A tyrosine on a helix of the bacterial ribonuclease VapC offers a binder both an aromatic face and a hydroxyl that can hydrogen-bond. Near it lie hydrophobic side chains, with charged ones around them. What does a nanobody need to fit such a surface? Every structure and binding effect here is computed, and none is measured.

The VapC target is: MKGSRKDRRKGKMKKVLDAHALMAYFEREPAYEKVKELLSSAAEKDNNLLMTSVNYGEVYYSVLREFGQTKAEDIDRIIDTFPIDIIEVDKNLAREAAKFKATKKMSYADCMAAALAKLHKAEVITGDKEFKEVEKEIKICWV

The starting nanobody is: QVQLQESGGGLVQPGGSLRLSCAASGTDFSELNLGWYRQAPGKERELVASINSLGRTNYAESVEGRFTISRDNVKNTLYLQMNSLKPEDTAMYYCRDLMFTSWGQGTQVTVSS

Folding the sequences together gives this model.
């Protein structure tokens, strides 16, 4: 059991989950065990992982494209049971992502995850090698 | 690969109860994100209940409060306790890992007076 609600504020570092890592969890790819450990830890500590709504959309369209509409809706319901907060993209987050996109060889969606991590002083959970582009600026939890 | 086999269906009167079982063989049952699906004649399959590898559950609105999904990682068995059964619960029921697309034979539940 974690401490009181006042104690939950102390020492809580956020982590940002990208779509590649979450898909690796669902599809049982090699990163599965590490991502499961991170999800379990988030649940135990009552400290949800963060994911931008754009990166969530990448999970949704990947499932939709590969497995169809019914599966995408089912996976959407299941994501709601995991300790993941879906963060809406506002103008400030989009601007920070655009700054990364202007100078880094990364997709704009990956830049969204990096920007969210920057704004929260968080690390990014990813197995996507594109994140090497920001490794000097953003801490990476490689999976 | 994990293989899943449903059992426990049958004929029951409205208001009655049934407990469905899904026996798993193979590896890593505790790692699975599992669900119970059902398909009534002429309708699409629907996910009625799920339980993720962390033990958290989700229910379709139509069954919430009446059905309970659970897992026994020692026996490698998934369960669906169905209470207060209604004629509209009549369907073939299937258990699956949520990423699978193939379906087995299922187990028939028929709710009829």
């Amino acid at each position: 059991m974690k401490g009181s609600r006042k104690d939950r504020r102390k020492g809580k570092m956020k982590k940002v989950l990208d779509a590649h890592a979450l898909m690796a969890y669902f599809e049982r790819e090699p990163a599965y065990e590490k991502v499961k450990e991170l999800l379990s830890s988030a649940a135990e500590k009552d400290n949800n992982l963060l994911m931008t709504s754009v990166n969530y959309g990448e999970v949704y369209y990947s499932v939709l494209r590969e497995f169809g509409q019914t599966k995408a809706e089912d996976i959407d319901r299941i994501i709601d049971t995991f300790p993941i907060d879906i963060i809406e993209v506002d103008k400030n987050l989009a601007r920070e992502a655009a700054k990364f996109k202007a100078t880094k060889k990364m997709s704009y969606a990956d830049c969204m995850a990096a920007a969210l991590a920057k704004l929260h002083k968080a690390e990014v959970i990813t197995g996507d090698k594109e994140f090497k582009e920001v490794e000097k600026e953003i801490k990476i939890c490689w999976v | 690969q994990v293989q899943l086999q449903e059992s426990g269906g049958g004929l029951v009167q409205p208001g009655g109860s049934l407990r469905l079982s899904c026996a798993a063989s193979g590896t890593d049952f505790s790692e699975l994100n599992l669900g119970w699906y059902r398909q009534a004649p002429g309708k699409e399959r629907e996910l009625v209940a799920s339980i993720n590898s962390l033990g958290r559950t989700n229910y379709a609105e139509s069954v919430e409060g009446r059905f309970t999904i659970s897992r026994d990682n020692v026996k490698n068995t998934l369960y669906l306790q169905m209470n207060s059964l209604k004629p509209e619960d009549t369907a073939m029921y299937y258990c699956r890992d949520l990423m699978f697309t193939s379906w087995g034979q299922g187990t028939q539940v028929t709710v009829s007076s």

Numbering runs sequentially along each chain, without an antibody scheme, and that target tyrosine is Tyr25. Each round mutates the current lead, initially the starting nanobody.

What happens with Asn58Lys, in the binder's CDR2? Predicted affinity is much lower. Asn58 hydrogen-bonds to target Arg77, whereas the variant has no reliable placement on the target. Lysine probably fails because it cannot accept that bond and brings a positive charge toward another.

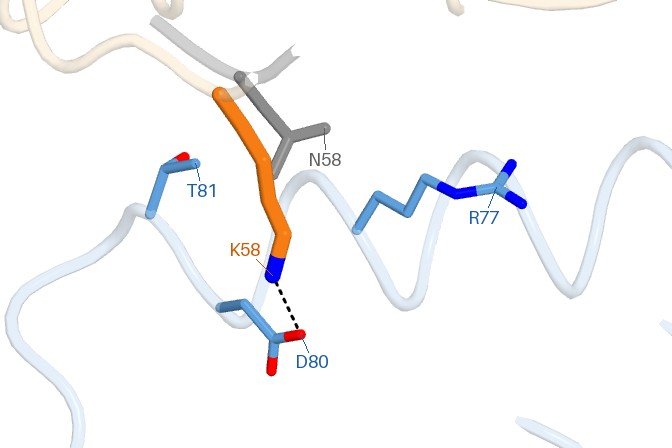
Asn58Lys is shown near target Arg77, Asp80 and Thr81, with the old side chain gray, the new one orange and target residues blue. Here and below, any dashes link polar atoms that lie close in one sampled model; the text goes by what most predictions agree on, which may be fewer bonds.

How does Leu32Asp + Asn52Arg fare? It is computed to be strongly unfavorable. Leu32 in CDR1 only grazes target Arg28, while Asn52 in CDR2 hydrogen-bonds to target Thr81 and rests against Phe82. No trustworthy complex emerges. Arginine may be too long for that space, but the mutations cannot be judged separately.

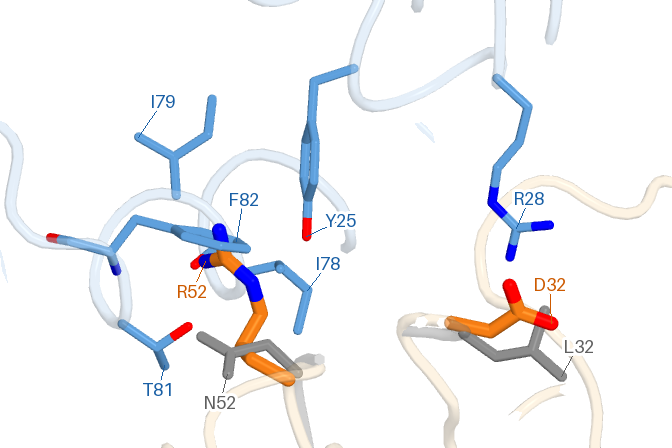
Leu32Asp + Asn52Arg is laid onto the earlier pose, near target Arg28, Thr81 and Phe82.

What about Thr101Gly, in CDR3? It is predicted to diminish binding. Thr101 leans on target Phe67, and glycine keeps no steady contact. New interactions appear elsewhere, including binder Phe100 against target Glu27, but they apparently do not offset the lost packing or a more flexible loop.

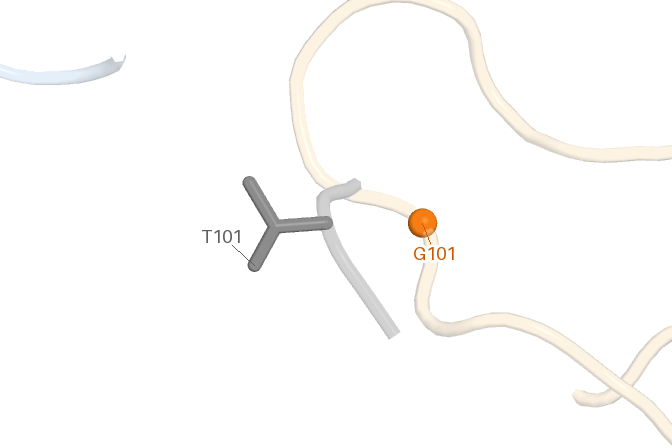
Thr101Gly is shown with the old binder laid onto the new pose and no target residue close enough to draw.

Does Leu54His suit CDR2? The variant is expected to be a much weaker binder. Leu54 lies against target Leu39, Ser40 and Phe82, and with histidine the binding arrangement becomes uncertain. A polar, flat ring plausibly fits this largely hydrophobic patch poorly.

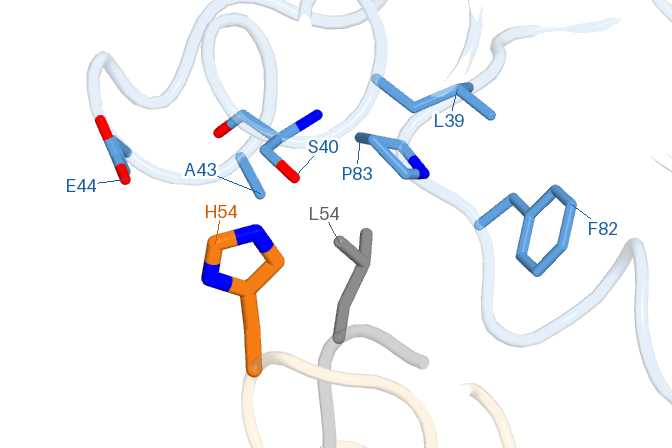
Leu54His is shown with target Leu39, Ser40, Ala43 and Phe82.

What does Met99Leu do in CDR3? It sharply lowers predicted affinity. Met99 nestles among target Phe26, Phe67 and Ile75, while the leucine variant cannot be placed with confidence. Both residues are hydrophobic, so shape is the likely issue: slender, flexible methionine can reach where branched leucine may not.

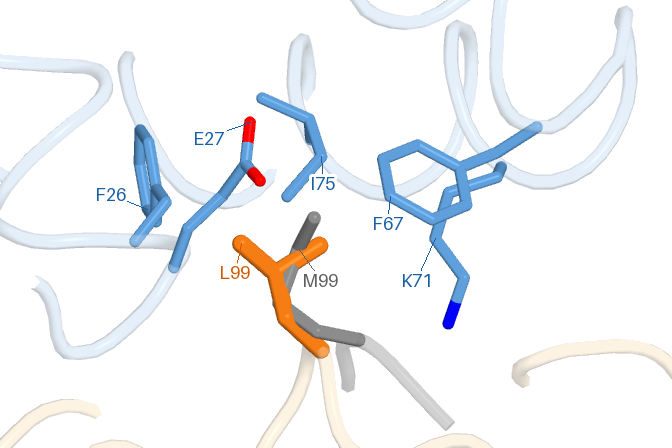
Met99Leu is shown with target Phe26, Phe67, Lys71 and Ile75.

Where does Asn33Gly + Leu98Phe take the design? It becomes far less likely to bind, by the model. Asn33 in CDR1 hydrogen-bonds to target Tyr25, and Leu98 in CDR3 touches target Ile78 and makes a backbone hydrogen bond with Lys71. The variant's contacts are uncertain. Removing the polar side chain, adding a bulky ring, or both could be responsible.

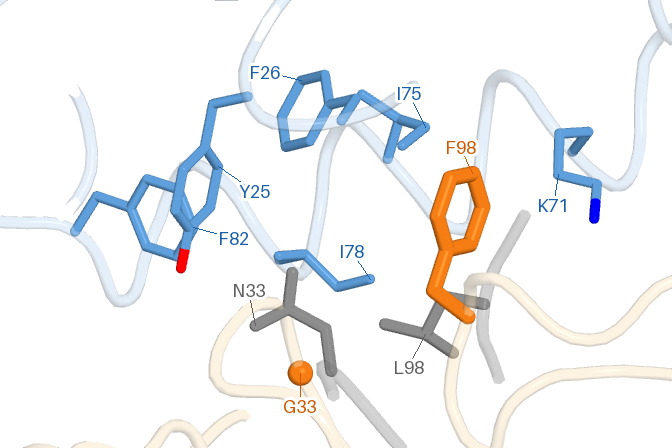
Asn33Gly + Leu98Phe is shown with target Tyr25, Lys71, Ile75 and Ile78.

How does the target receive Asn33Lys + Ser53Lys? The pair is computed to be highly unfavorable. Binder Asn33 and its CDR2 neighbor Ser53 both hydrogen-bond to target Tyr25, and the variant yields no dependable structure. Long, positive side chains may crowd the tyrosine and repel nearby target Lys36.

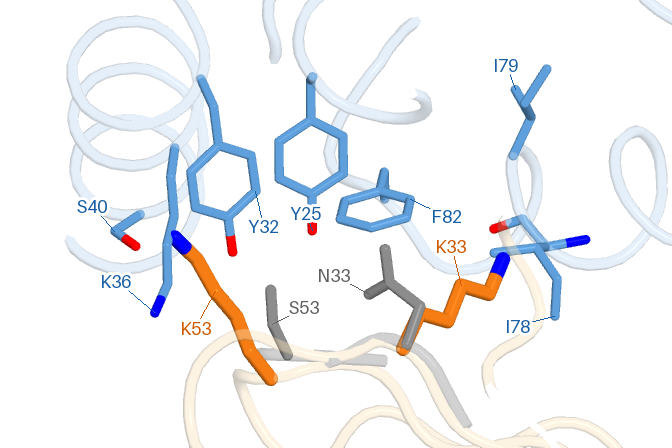
Asn33Lys + Ser53Lys is laid onto the earlier pose, near target Tyr25, Lys36, Ile78 and Phe82.

What comes of Leu32Phe + Ser50Asp? Predicted affinity falls steeply. Binder Leu32 merely brushes target Arg28, as Ser50 in CDR2 does target Ile78, and the variant has no convincing placement. Such faint contacts explain little, although burying a charge beside isoleucine could be costly.

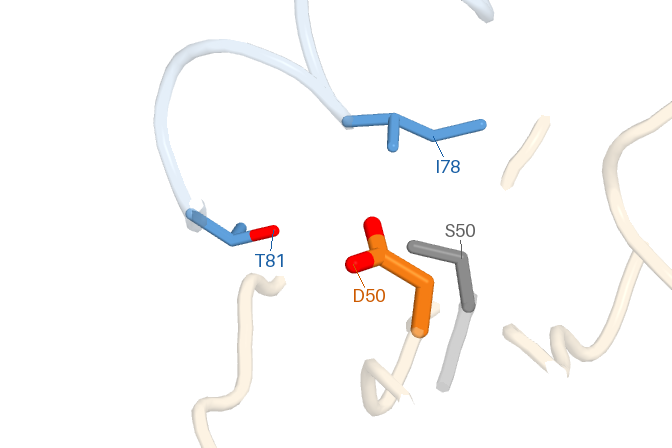
Ser50Asp is shown with target Ile78 and Thr81.

And Glu31Gln + Ser53Arg? This pair is predicted to diminish binding greatly. Glu31 in CDR1 forms a salt bridge with target Lys36 and a hydrogen bond with target Tyr32, while binder Ser53 bonds to Tyr25. The new contacts are unresolved, but removing a negative charge and adding a positive one near that lysine is a plausible penalty.

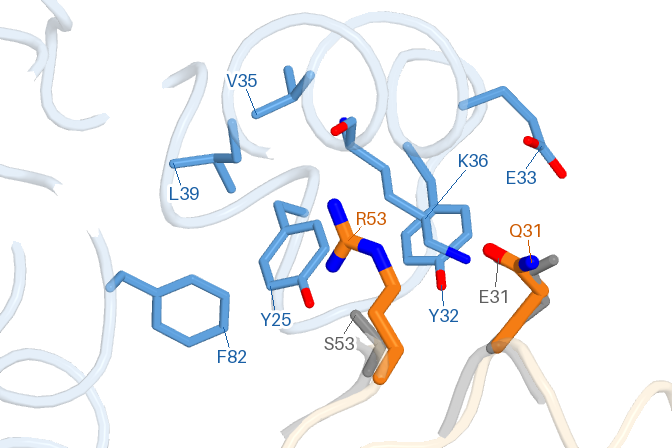
Glu31Gln + Ser53Arg is laid onto the earlier pose, near target Tyr25, Tyr32, Glu33 and Lys36.

How does Leu54Tyr compare with the current lead, still the starting nanobody? It is expected to bind much more weakly. Leucine's fit against target Leu39, Ser40 and Phe82 gives way to an uncertain complex. Taken with histidine, this suggests that the spot prefers an aliphatic side chain to a ring bearing polar atoms.

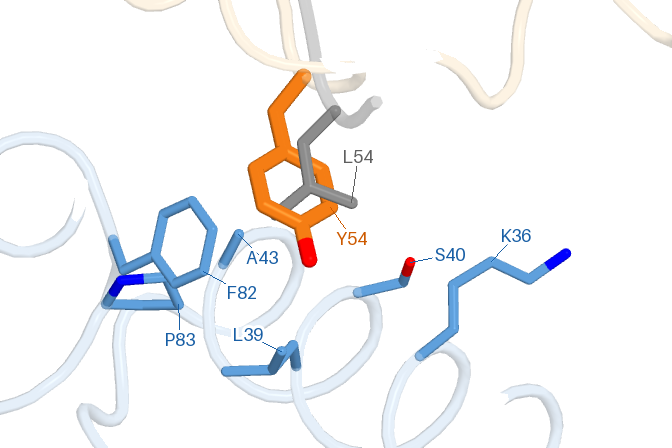
Leu54Tyr is shown with target Leu39, Ser40, Phe82 and Pro83.

What follows from Asn33Asp + Thr57Ser? Predicted affinity is much higher, and this variant becomes the current lead. Asp33 keeps the hydrogen bond to target Tyr25 and now also presses against Tyr25 and Ile78. A carboxylate is a strong acceptor for a tyrosine hydroxyl, which may help. Position 57 in CDR2 only skims target Thr81 before and after, while framework Tyr37 gains packing against target Asp74. This round alone cannot divide the credit.

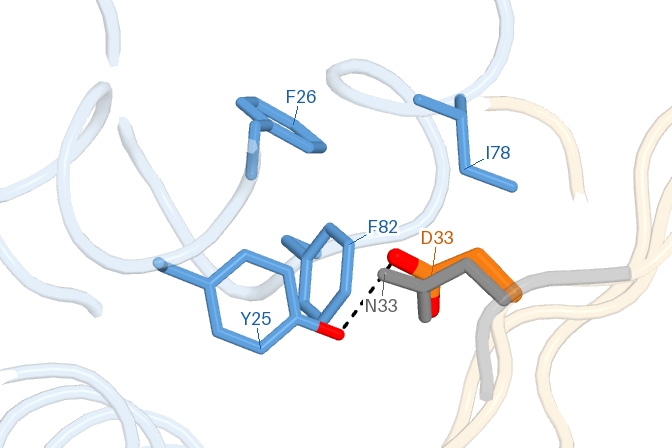
Asn33Asp is shown with target Tyr25, Phe26, Ile78 and Phe82.

What if Asp33Asn restores the amide while Ser57 stays? The reversal is computed to be unfavorable, so the current lead keeps Asp33. Asparagine still hydrogen-bonds to target Tyr25 but loses the packing against Tyr25 and Ile78. This isolates a contribution from aspartate, without showing that it accounts for the whole earlier gain.

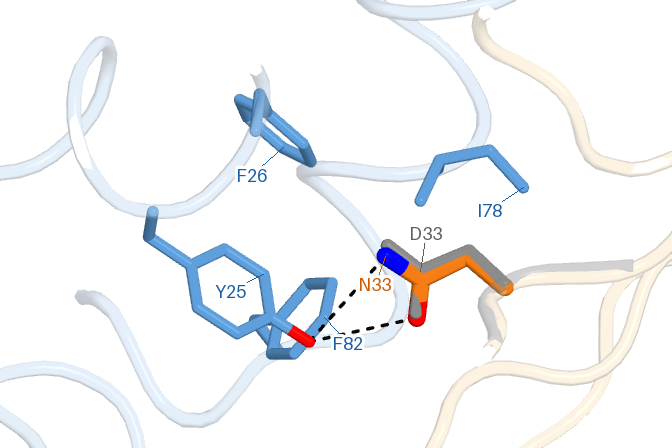
Asp33Asn is shown with target Tyr25, Phe26, Ile78 and Phe82.

How does CDR2 respond to Asn52Ser? The variant is far less likely to bind, by the model, and is dropped. Asn52 hydrogen-bonds to the side chain and backbone of target Thr81 while lying against Ile78 and Phe82. Serine retains only the Phe82 contact, presumably because it is too short to bridge the same gap.

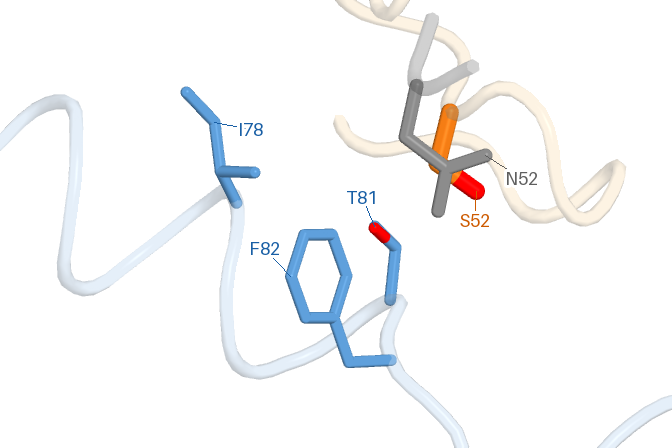
Asn52Ser is shown with target Ile78, Thr81 and Phe82.

What is the effect of Ser53Phe, next door? It is predicted to boost binding and joins the current lead. The hydrogen bond to target Tyr25 goes, but the ring settles against target Tyr25, Lys36, Leu39 and Phe82. Its neighbors adjust: binder Leu54 trades target Leu39 for Ala43 and Pro83, and binder Glu31 leaves target Tyr32 and gains packing with Lys36. Covering hydrophobic surface seems to outweigh the lost bond. The lysine and arginine tried here were also large, but they were charged and came with other mutations.

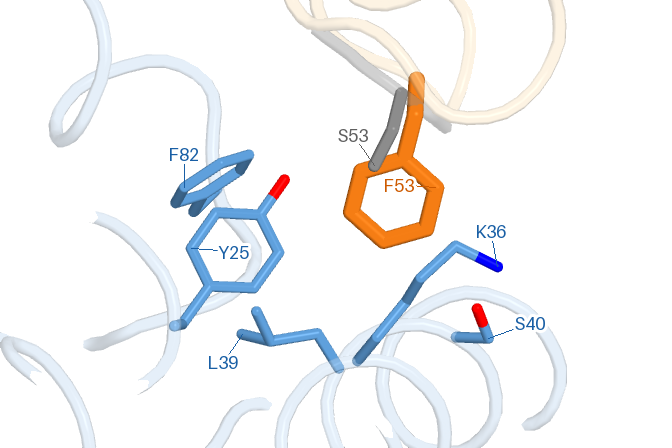
Ser53Phe is shown with target Tyr25, Lys36, Leu39, Ser40 and Phe82.

What does Ser50Pro bring to the start of CDR2? The variant is expected to be a stronger binder and becomes the current lead. Ser50 by now rests on target Ile78, and proline meets both Ile78 and Arg77. Framework Val48 gains a backbone hydrogen bond with Arg77, binder Leu54 shifts from target Ala43 to Phe82, and binder Leu98 loses target Phe26. Proline's compact, nonpolar ring may fill the space and steady the nearby backbone.

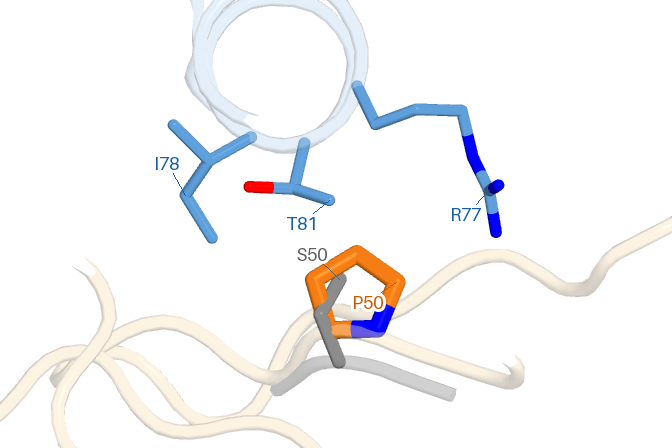
Ser50Pro is shown with target Arg77, Ile78 and Thr81.

The best design overall carries Asn33Asp + Ser50Pro + Ser53Phe + Thr57Ser. Its predicted affinity is much higher than that of the starting nanobody, and its interface is modelled with confidence.

Its sequence is: QVQLQESGGGLVQPGGSLRLSCAASGTDFSELDLGWYRQAPGKERELVAPINFLGRSNYAESVEGRFTISRDNVKNTLYLQMNSLKPEDTAMYYCRDLMFTSWGQGTQVTVSS

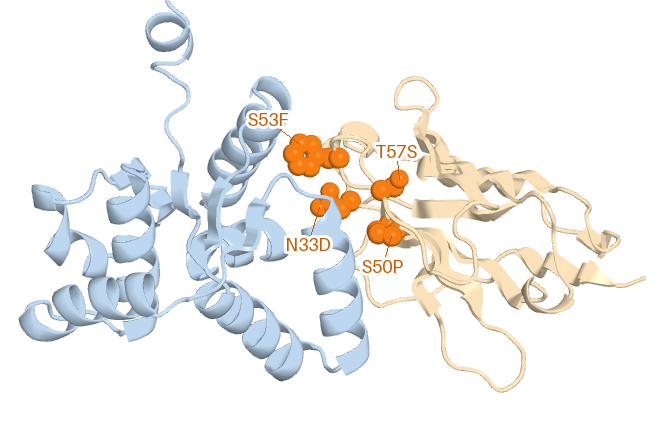
The final complex shows the target in pale blue and the binder in pale orange, with side chains that differ from the start as orange spheres.

So what does VapC want from a binder? The predictions favor well-shaped hydrophobic side chains: phenylalanine at binder position 53 against target Tyr25, Leu39 and Phe82, leucine at 54 beside it, proline at 50 over target Arg77 and Ile78, and methionine at 99 among target Phe26, Phe67 and Ile75. They also favor precise polar partners, with aspartate at 33 for target Tyr25, asparagine at 52 for target Thr81 and asparagine at 58 for target Arg77. The modelled interface further relies on binder Glu31 pairing with target Lys36, Leu98 covering target Ile75 and Ile78, and framework Tyr37 and Leu47 meeting target Asp74, though none of these is tested alone.

The predictions disfavor lysine at binder position 58, histidine or tyrosine at 54, leucine at 99, serine at 52 and glycine at 101. Every variant that adds lysine or arginine fares much worse, although most carry a second mutation. Even a conservative swap deserves caution here, since reach and shape appear to matter as much as chemical class.